User: The target is a putative NTP binding protein with a STAS domain, from Gammaproteobacteria.

Target sequence: MSGLNIIDKGAGHYLVEGDLTFATIDKQTVKSLSFLTAYKEITLDLGQVRNTDSAGLALMIEWIKYCRAKRTLLRFSNVPKQLLSMARLSGFDQDAHFAVHLG

Starting nanobody, numbered sequentially along the chain: DVQLVESGGGLVQAGGSLGLSCAASGTLVKENTMGWYRQAPGKQREMVATSTTGKPPKYADSAKGRFTISRDNAKNTVYLQMNSLKPEDTAVYYCNYEYMVTRLVAIEYWGQGTQVTVSS

Modelled complex:
Amino acid sequence: MSGLNIIDKGAGHYLVEGDLTFATIDKQTVKSLSFLTAYKEITLDLGQVRNTDSAGLALMIEWIKYCRAKRTLLRFSNVPKQLLSMARLSGFDQDAHFAVHLG
Amino acid sequence: DVQLVESGGGLVQAGGSLGLSCAASGTLVKENTMGWYRQAPGKQREMVATSTTGKPPKYADSAKGRFTISRDNAKNTVYLQMNSLKPEDTAVYYCNYEYMVTRLVAIEYWGQGTQVTVSS
Repeated sequence: MSGLNIIDKGAGHYLVEGDLTFATIDKQTVKSLSFLTAYKEITLDLGQVRNTDSAGLALMIEWIKYCRAKRTLLRFSNVPKQLLSMARLSGFDQDAHFAVHLG
Repeated sequence: DVQLVESGGGLVQAGGSLGLSCAASGTLVKENTMGWYRQAPGKQREMVATSTTGKPPKYADSAKGRFTISRDNAKNTVYLQMNSLKPEDTAVYYCNYEYMVTRLVAIEYWGQGTQVTVSS
């Protein structure tokens, strides 16, 4: 497989593996969101993401927006350090202003 | 990034006691949930006990009365005191750190796990 897979592990748990980058994320990746409503709670395990960039952050934000619109609880497991750092610099903590205290 | 270091697992006779600890480090947040989960061979991972900032602890039915979760907020460490251990408590015990980004979005981290084996 070329670079990005989202593997259904059952019971609302999905493993994201490979690269989460501009090179691996295309229009179909961004539009294919229905799996996020298969359960009331979805866990996206990012522990097998090897590389990421600002496209990966953008997709993460799209997943969040979709789940909020559909009232799905979205849990990110094992978020890579670089992705979390980019999220914080890009205003991820500003998104937290809406509902949750972050330290 | 949050790093979790578990310790305290081992081999113990039925009826015995063990204390587990889990220290969190990295980019921590004040409002969080830390907890212990366990997974026995061939079974799904299950919650044992959780401690949410500002709330009473929660316990699985199998743990009530035998296990006590506590935390040291200054050290960002959670503890699980396990008493009256039974062979069915044998499992890998995992530490979990979770915090909410928004009302419907959470980020979580898992430790590597520590083996607890209770001999009959």

Advisor: All structures and binding effects discussed here are predicted, not measured.

User: Judge the nanobody's Thr102Ser variant: does binding to the target drop?

Advisor: No, predicted binding climbs, so Ser102 is kept. This CDR3 residue goes from grazing target Arg68, Ala99 and Val100 to grazing Phe98. Neighbouring binder Val101 gains contact with target Asp93, so the benefit may be indirect.

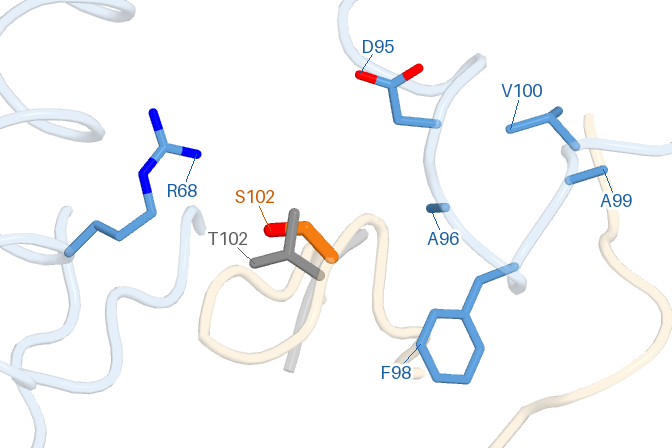
Thr102Ser near target Arg68 and Phe98, with the old side chain gray, the new one orange and target residues blue. Only one of the repeated predictions is pictured each time, with dashes for its possible hydrogen bonds; the text goes by what most predictions agree on, which may be fewer bonds.

User: I only have budget for variants that improve binding. Does Leu28Glu qualify?

Advisor: It doesn't; predicted binding is flat, so Leu28 stays. Neither side chain at this CDR1 position steadily touches the target. The pose shifts, with binder Ile107 gaining target Phe76 and binder Thr27 losing target Arg88.

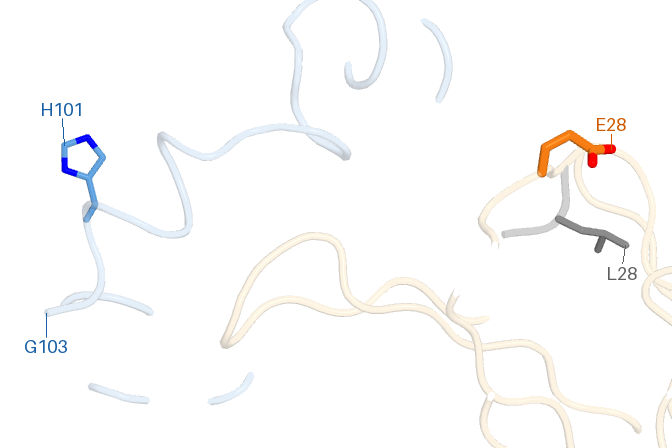
Leu28Glu with target His101 and Gly103.

User: I need a binder at least as good as the best design so far. Does Met100Tyr with Glu108Tyr clear that bar?

Advisor: No, it is predicted to fall far short and has no reliable pose. In CDR3, Met100 only brushes the target, whereas Glu108 forms a salt bridge with target Arg75. Losing that bridge is a plausible cause, though neither mutation is tested alone.

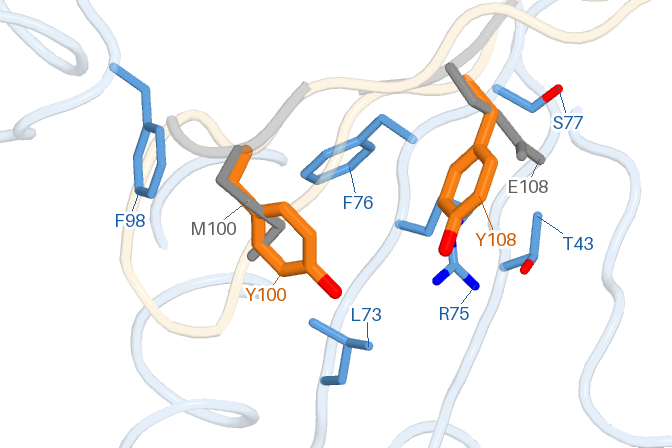
Met100Tyr and Glu108Tyr laid onto the earlier pose, with target Leu73, Arg75 and Phe98.

User: Judge Gly26Lys with Val29Leu: does binding drop?

Advisor: Yes, predicted binding drops. Neither original CDR1 residue makes a steady contact. Leu29 now reaches target His101, but Lys26 sits near target Lys81, where repulsion is possible. The pose also shifts, and binder Val101 trades target Phe92 and Asp93 for Phe98. Either mutation could be responsible.

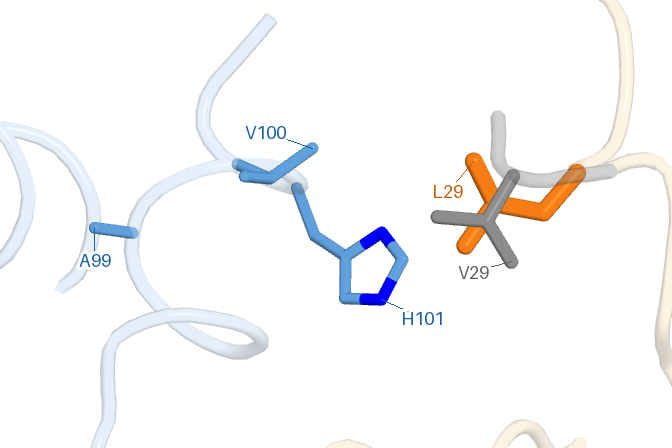
Val29Leu with target Ala99, Val100 and His101.

User: Does Ala106Gly qualify as an improvement?

Advisor: It doesn't; computed binding goes down. This CDR3 position keeps its backbone hydrogen bonds with target Leu74 and Phe76, but loses the methyl group resting on Arg75. Glycine's flexibility may also make this strand-like pairing costlier.

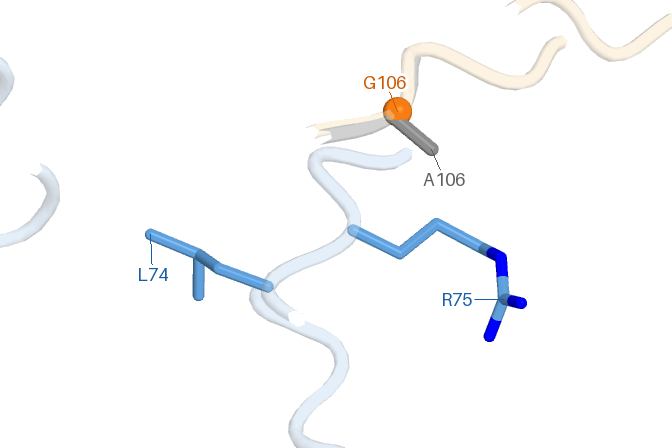
Ala106Gly with target Leu74 and Arg75.

User: Does Gly26His with Glu98Met at least match the best design so far?

Advisor: No, its predicted binding falls short. Binder position 26 still makes no steady contact, while in CDR3, methionine replaces Glu98's salt bridge to target Arg75 with a glancing touch. The lost charge is the likelier cause, though binder Thr27 also leaves target Arg88, and His26 may contribute.

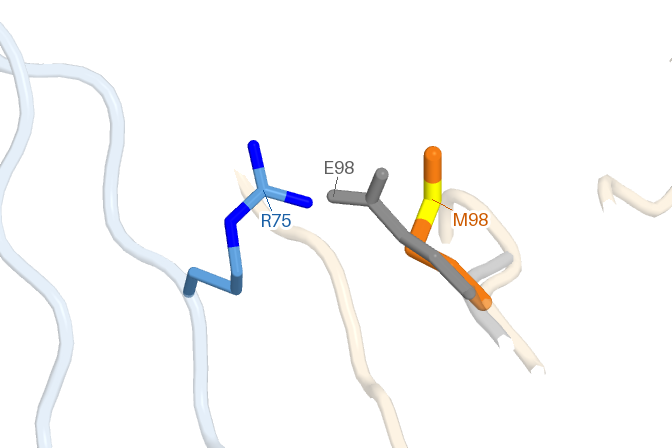
Glu98Met with target Arg75.

User: Judge Ala106Trp: does binding drop?

Advisor: Yes, it drops in the prediction. Tryptophan retains alanine's backbone bonds and its contact with target Arg75, and adds Leu73. The contacts don't explain the loss; the ring may simply be too bulky here.

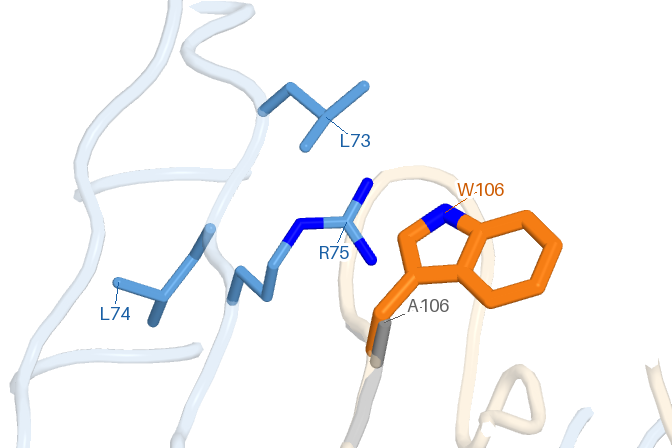
Ala106Trp with target Leu73, Leu74 and Arg75.

User: My budget covers only improvements. Does Leu104Ala qualify?

Advisor: It doesn't; predicted binding goes down sharply. Leu104 in CDR3 lies against target Arg71 and Leu73. Alanine keeps the backbone hydrogen bond to target Leu74 but reaches neither of those residues, suggesting that the side-chain packing matters greatly.

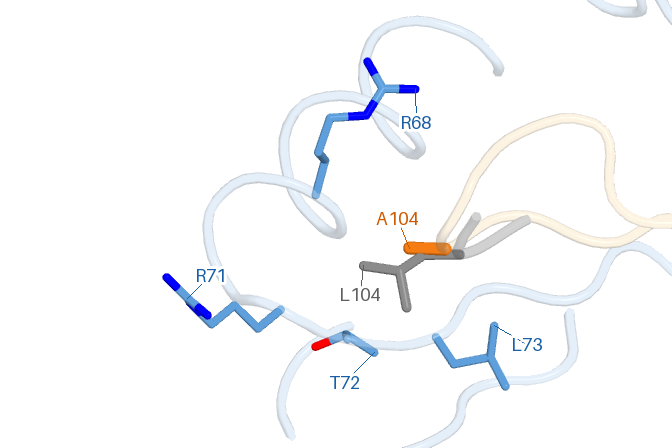
Leu104Ala with target Arg71 and Leu73.

User: Does Val105Leu clear the bar set by the best design so far?

Advisor: Yes, and it is predicted to surpass it, so Leu105 joins Ser102. Valine at this CDR3 position touches target Ile64 and Phe76. Leucine keeps both and adds Leu74 and Phe98, apparently filling the hydrophobic patch more completely.

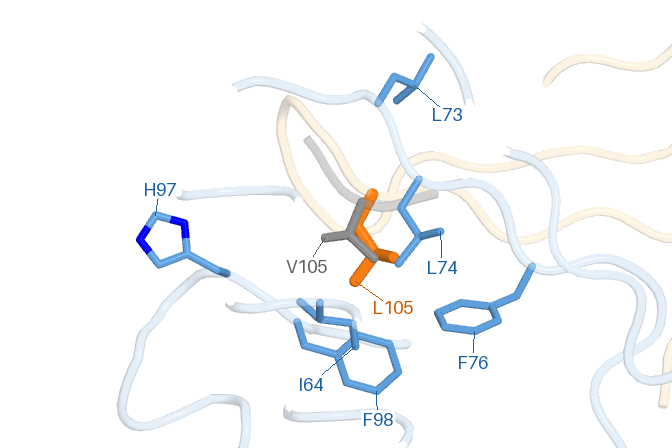
Val105Leu with target Ile64, Leu74, Phe76 and Phe98.

User: Judge Tyr99Val with Leu104Val: does binding drop?

Advisor: Yes, modelled binding drops steeply. CDR3 position 99 only skims the target with either residue. Val104 keeps its backbone bond but exchanges target Arg71 and Leu73 for Arg68. That loss echoes Leu104Ala, although Tyr99Val may share the blame.

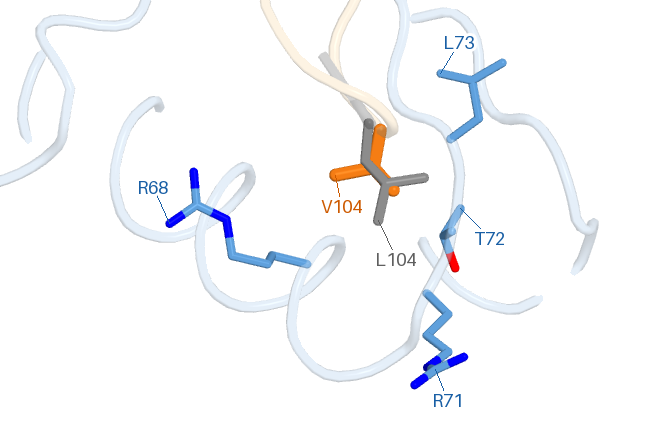
Leu104Val with target Arg68, Arg71 and Leu73.

User: Does Leu105Phe with Glu108Tyr earn a place in my budget?

Advisor: It doesn't; predicted binding goes far down, with no dependable pose to inspect. The pair replaces Leu105 on the hydrophobic patch and removes Glu108's salt bridge to target Arg75 and side-chain hydrogen bond to Ser77. Both variants carrying Glu108Tyr fare badly, which casts suspicion on it without isolating it.

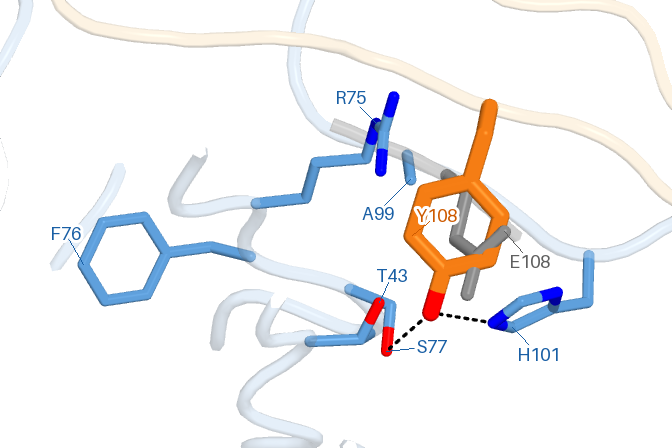
Glu108Tyr with target Arg75, Phe76 and Ser77.

User: Is Leu105Gln with Tyr109Leu at least as good as the best design so far?

Advisor: No, it falls far short in the prediction. Gln105 keeps target Ile64 and hydrogen-bonds to Arg68, but gives up Leu74, Phe76 and Phe98. Leu109, also in CDR3, loses tyrosine's hydrogen bond to the backbone of target Val79 and most of its contact with Asn78. Both losses could matter.

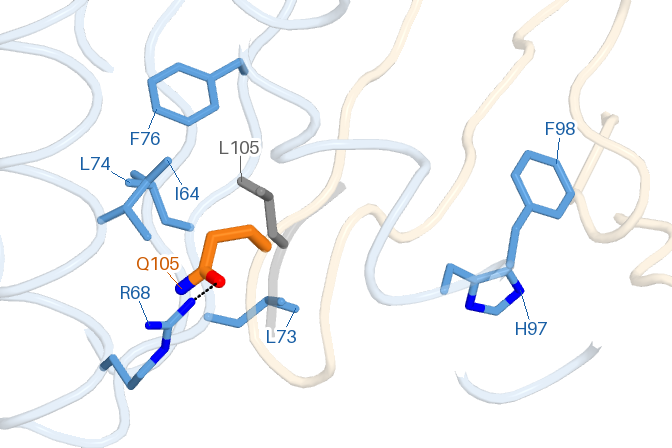
Leu105Gln with target Ile64, Arg68 and Phe76.

User: Judge Leu105Tyr: does binding drop?

Advisor: Yes, predicted binding drops heavily. Tyrosine still touches target Ile64, Leu74 and Phe76, with Phe92 replacing Phe98. However, binder Leu104 loses both its packing and its backbone bond to target Leu74, suggesting that the larger ring pries its neighbour away.

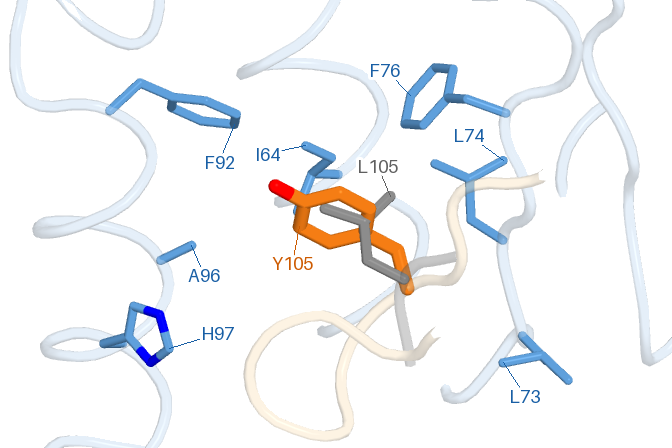
Leu105Tyr with target Ile64, Leu74, Phe76 and Phe92.

User: I can only pay for better binding. Does Leu104Tyr qualify?

Advisor: It doesn't; computed binding is flat, so Leu104 stays. Tyrosine keeps the backbone bond and the contact with target Arg71, trading Leu73 for Arg68 and Thr72. Unlike alanine and valine, it reaches Arg71, which may be why it is tolerated.

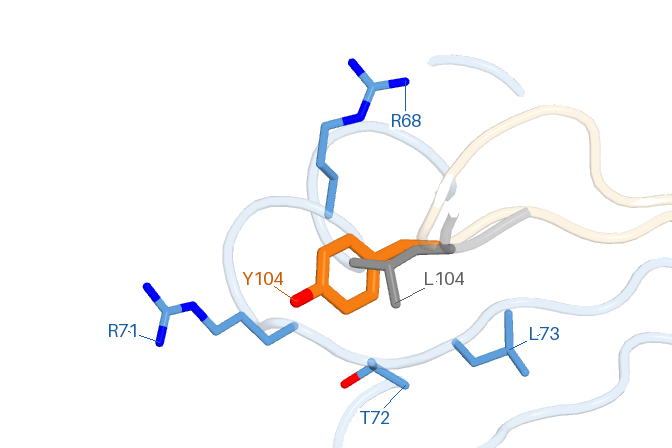
Leu104Tyr with target Arg68, Arg71 and Thr72.

User: Does Glu98Arg hold up against the best design so far?

Advisor: No, it is predicted to fall far short, and its pose is uncertain. Glu98 forms a salt bridge with target Arg75, so reversing the charge probably turns attraction into repulsion.

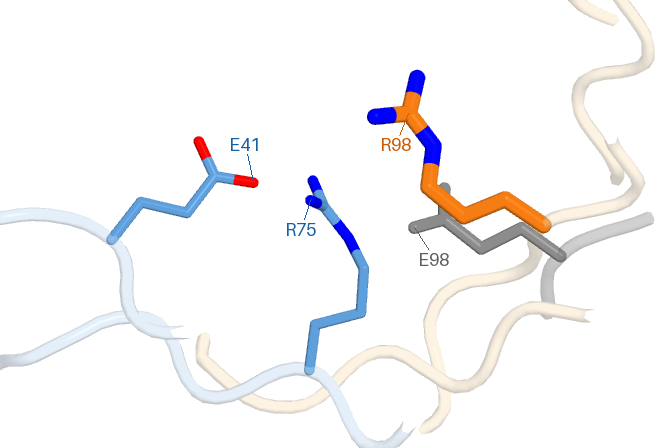
Glu98Arg with target Glu41 and Arg75.

User: Judge Tyr99Trp with Ala106Ile: does binding drop?

Advisor: No, predicted binding climbs, and both mutations are kept. Where Tyr99 only grazes target Leu84 and Val100, tryptophan's broad ring lies against Arg88, Phe92 and Asp93. Ile106 preserves alanine's contacts and adds target Leu73, with a branched shape that suits a strand. Binder Tyr109 also gains packing against target Val79. The credit cannot be assigned to either mutation alone.

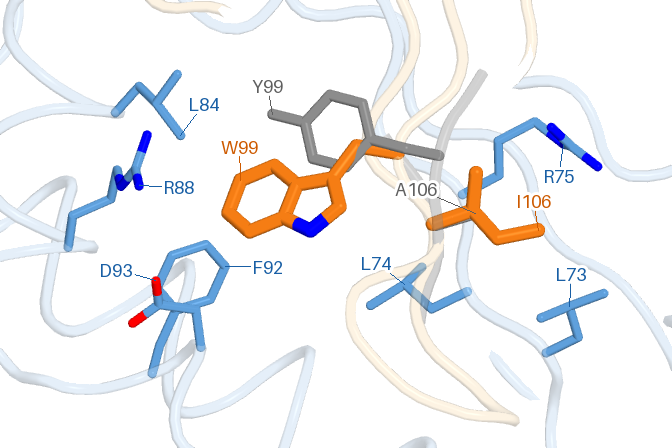
Tyr99Trp and Ala106Ile with target Leu73, Arg75, Arg88, Phe92 and Asp93.

User: Does Leu104Tyr with Ile106Lys qualify for my budget?

Advisor: It doesn't; predicted binding goes down sharply, and no trustworthy pose emerges. Leu104Tyr alone is neutral in an earlier design, so suspicion falls on Lys106, which would put a positive charge where isoleucine rests on target Leu73 and Arg75.

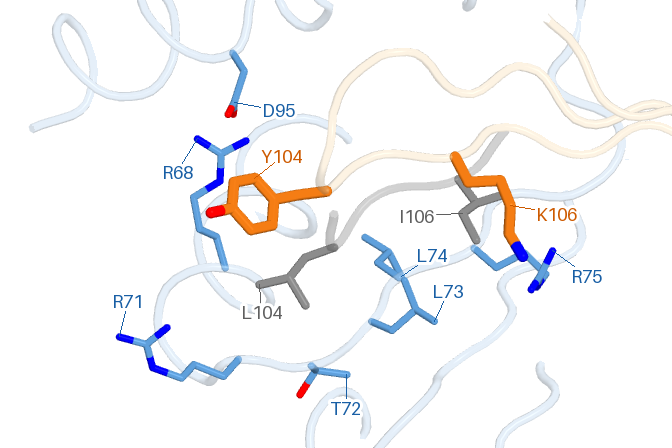
Leu104Tyr and Ile106Lys laid onto the earlier pose, with target Arg71, Leu73 and Arg75.

User: I need to at least match the best design so far. Does Glu98Asp clear that bar?

Advisor: No, its predicted binding falls far short. Aspartate keeps the salt bridge to target Arg75, but binder Tyr109 loses its packing on target Val79, and binder Trp110 its backbone hydrogen bond to target Asn78. The shorter side chain may tug the loop out of place, though the contacts hardly explain so large a loss.

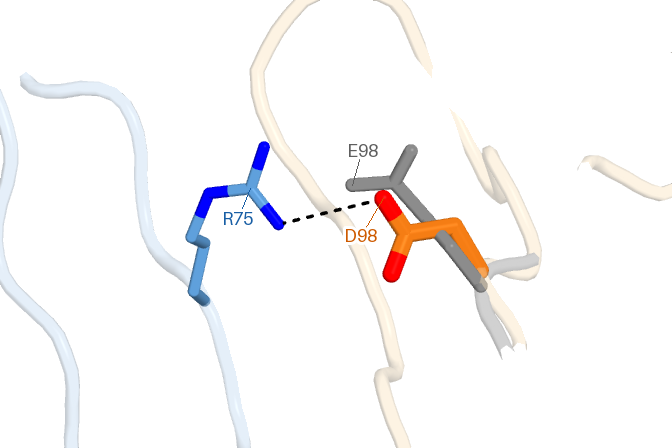
Glu98Asp with target Arg75.

User: Which design is best overall, and what does this target want from a binder?

Advisor: The best design carries Tyr99Trp, Thr102Ser, Val105Leu and Ala106Ile: DVQLVESGGGLVQAGGSLGLSCAASGTLVKENTMGWYRQAPGKQREMVATSTTGKPPKYADSAKGRFTISRDNAKNTVYLQMNSLKPEDTAVYYCNYEWMVSRLLIIEYWGQGTQVTVSS

It is predicted to bind far better than the starting nanobody, with a confidently modelled interface.

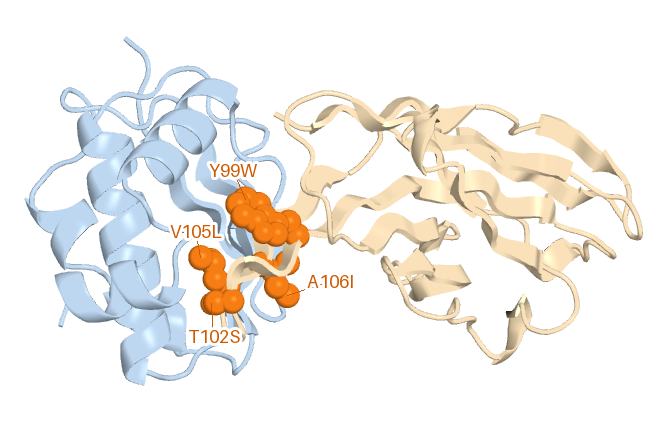
The final complex, with the target pale blue, the binder pale orange and the mutated side chains as orange spheres.

The predictions favor a CDR3 whose positions 104, 106 and 108 pair backbone to backbone with target Leu74, Phe76 and Asn78. Binder position 104 needs enough length to reach target Arg71, as leucine and tyrosine have. Leucine at 105 best suits the hydrophobic patch around target Ile64 and Phe76. On the binder, Trp99 and Ile106 are favored together, as is serine at 102, and glutamates at 98 and 108 complement target Arg75.

They argue against shrinking binder position 104, placing tyrosine at 105, using glycine or tryptophan at 106, or replacing Glu98, even with aspartate. Paired mutations suggest, less firmly, keeping Glu108 and Tyr109 and avoiding phenylalanine or glutamine at 105 and lysine near the target's positive charges.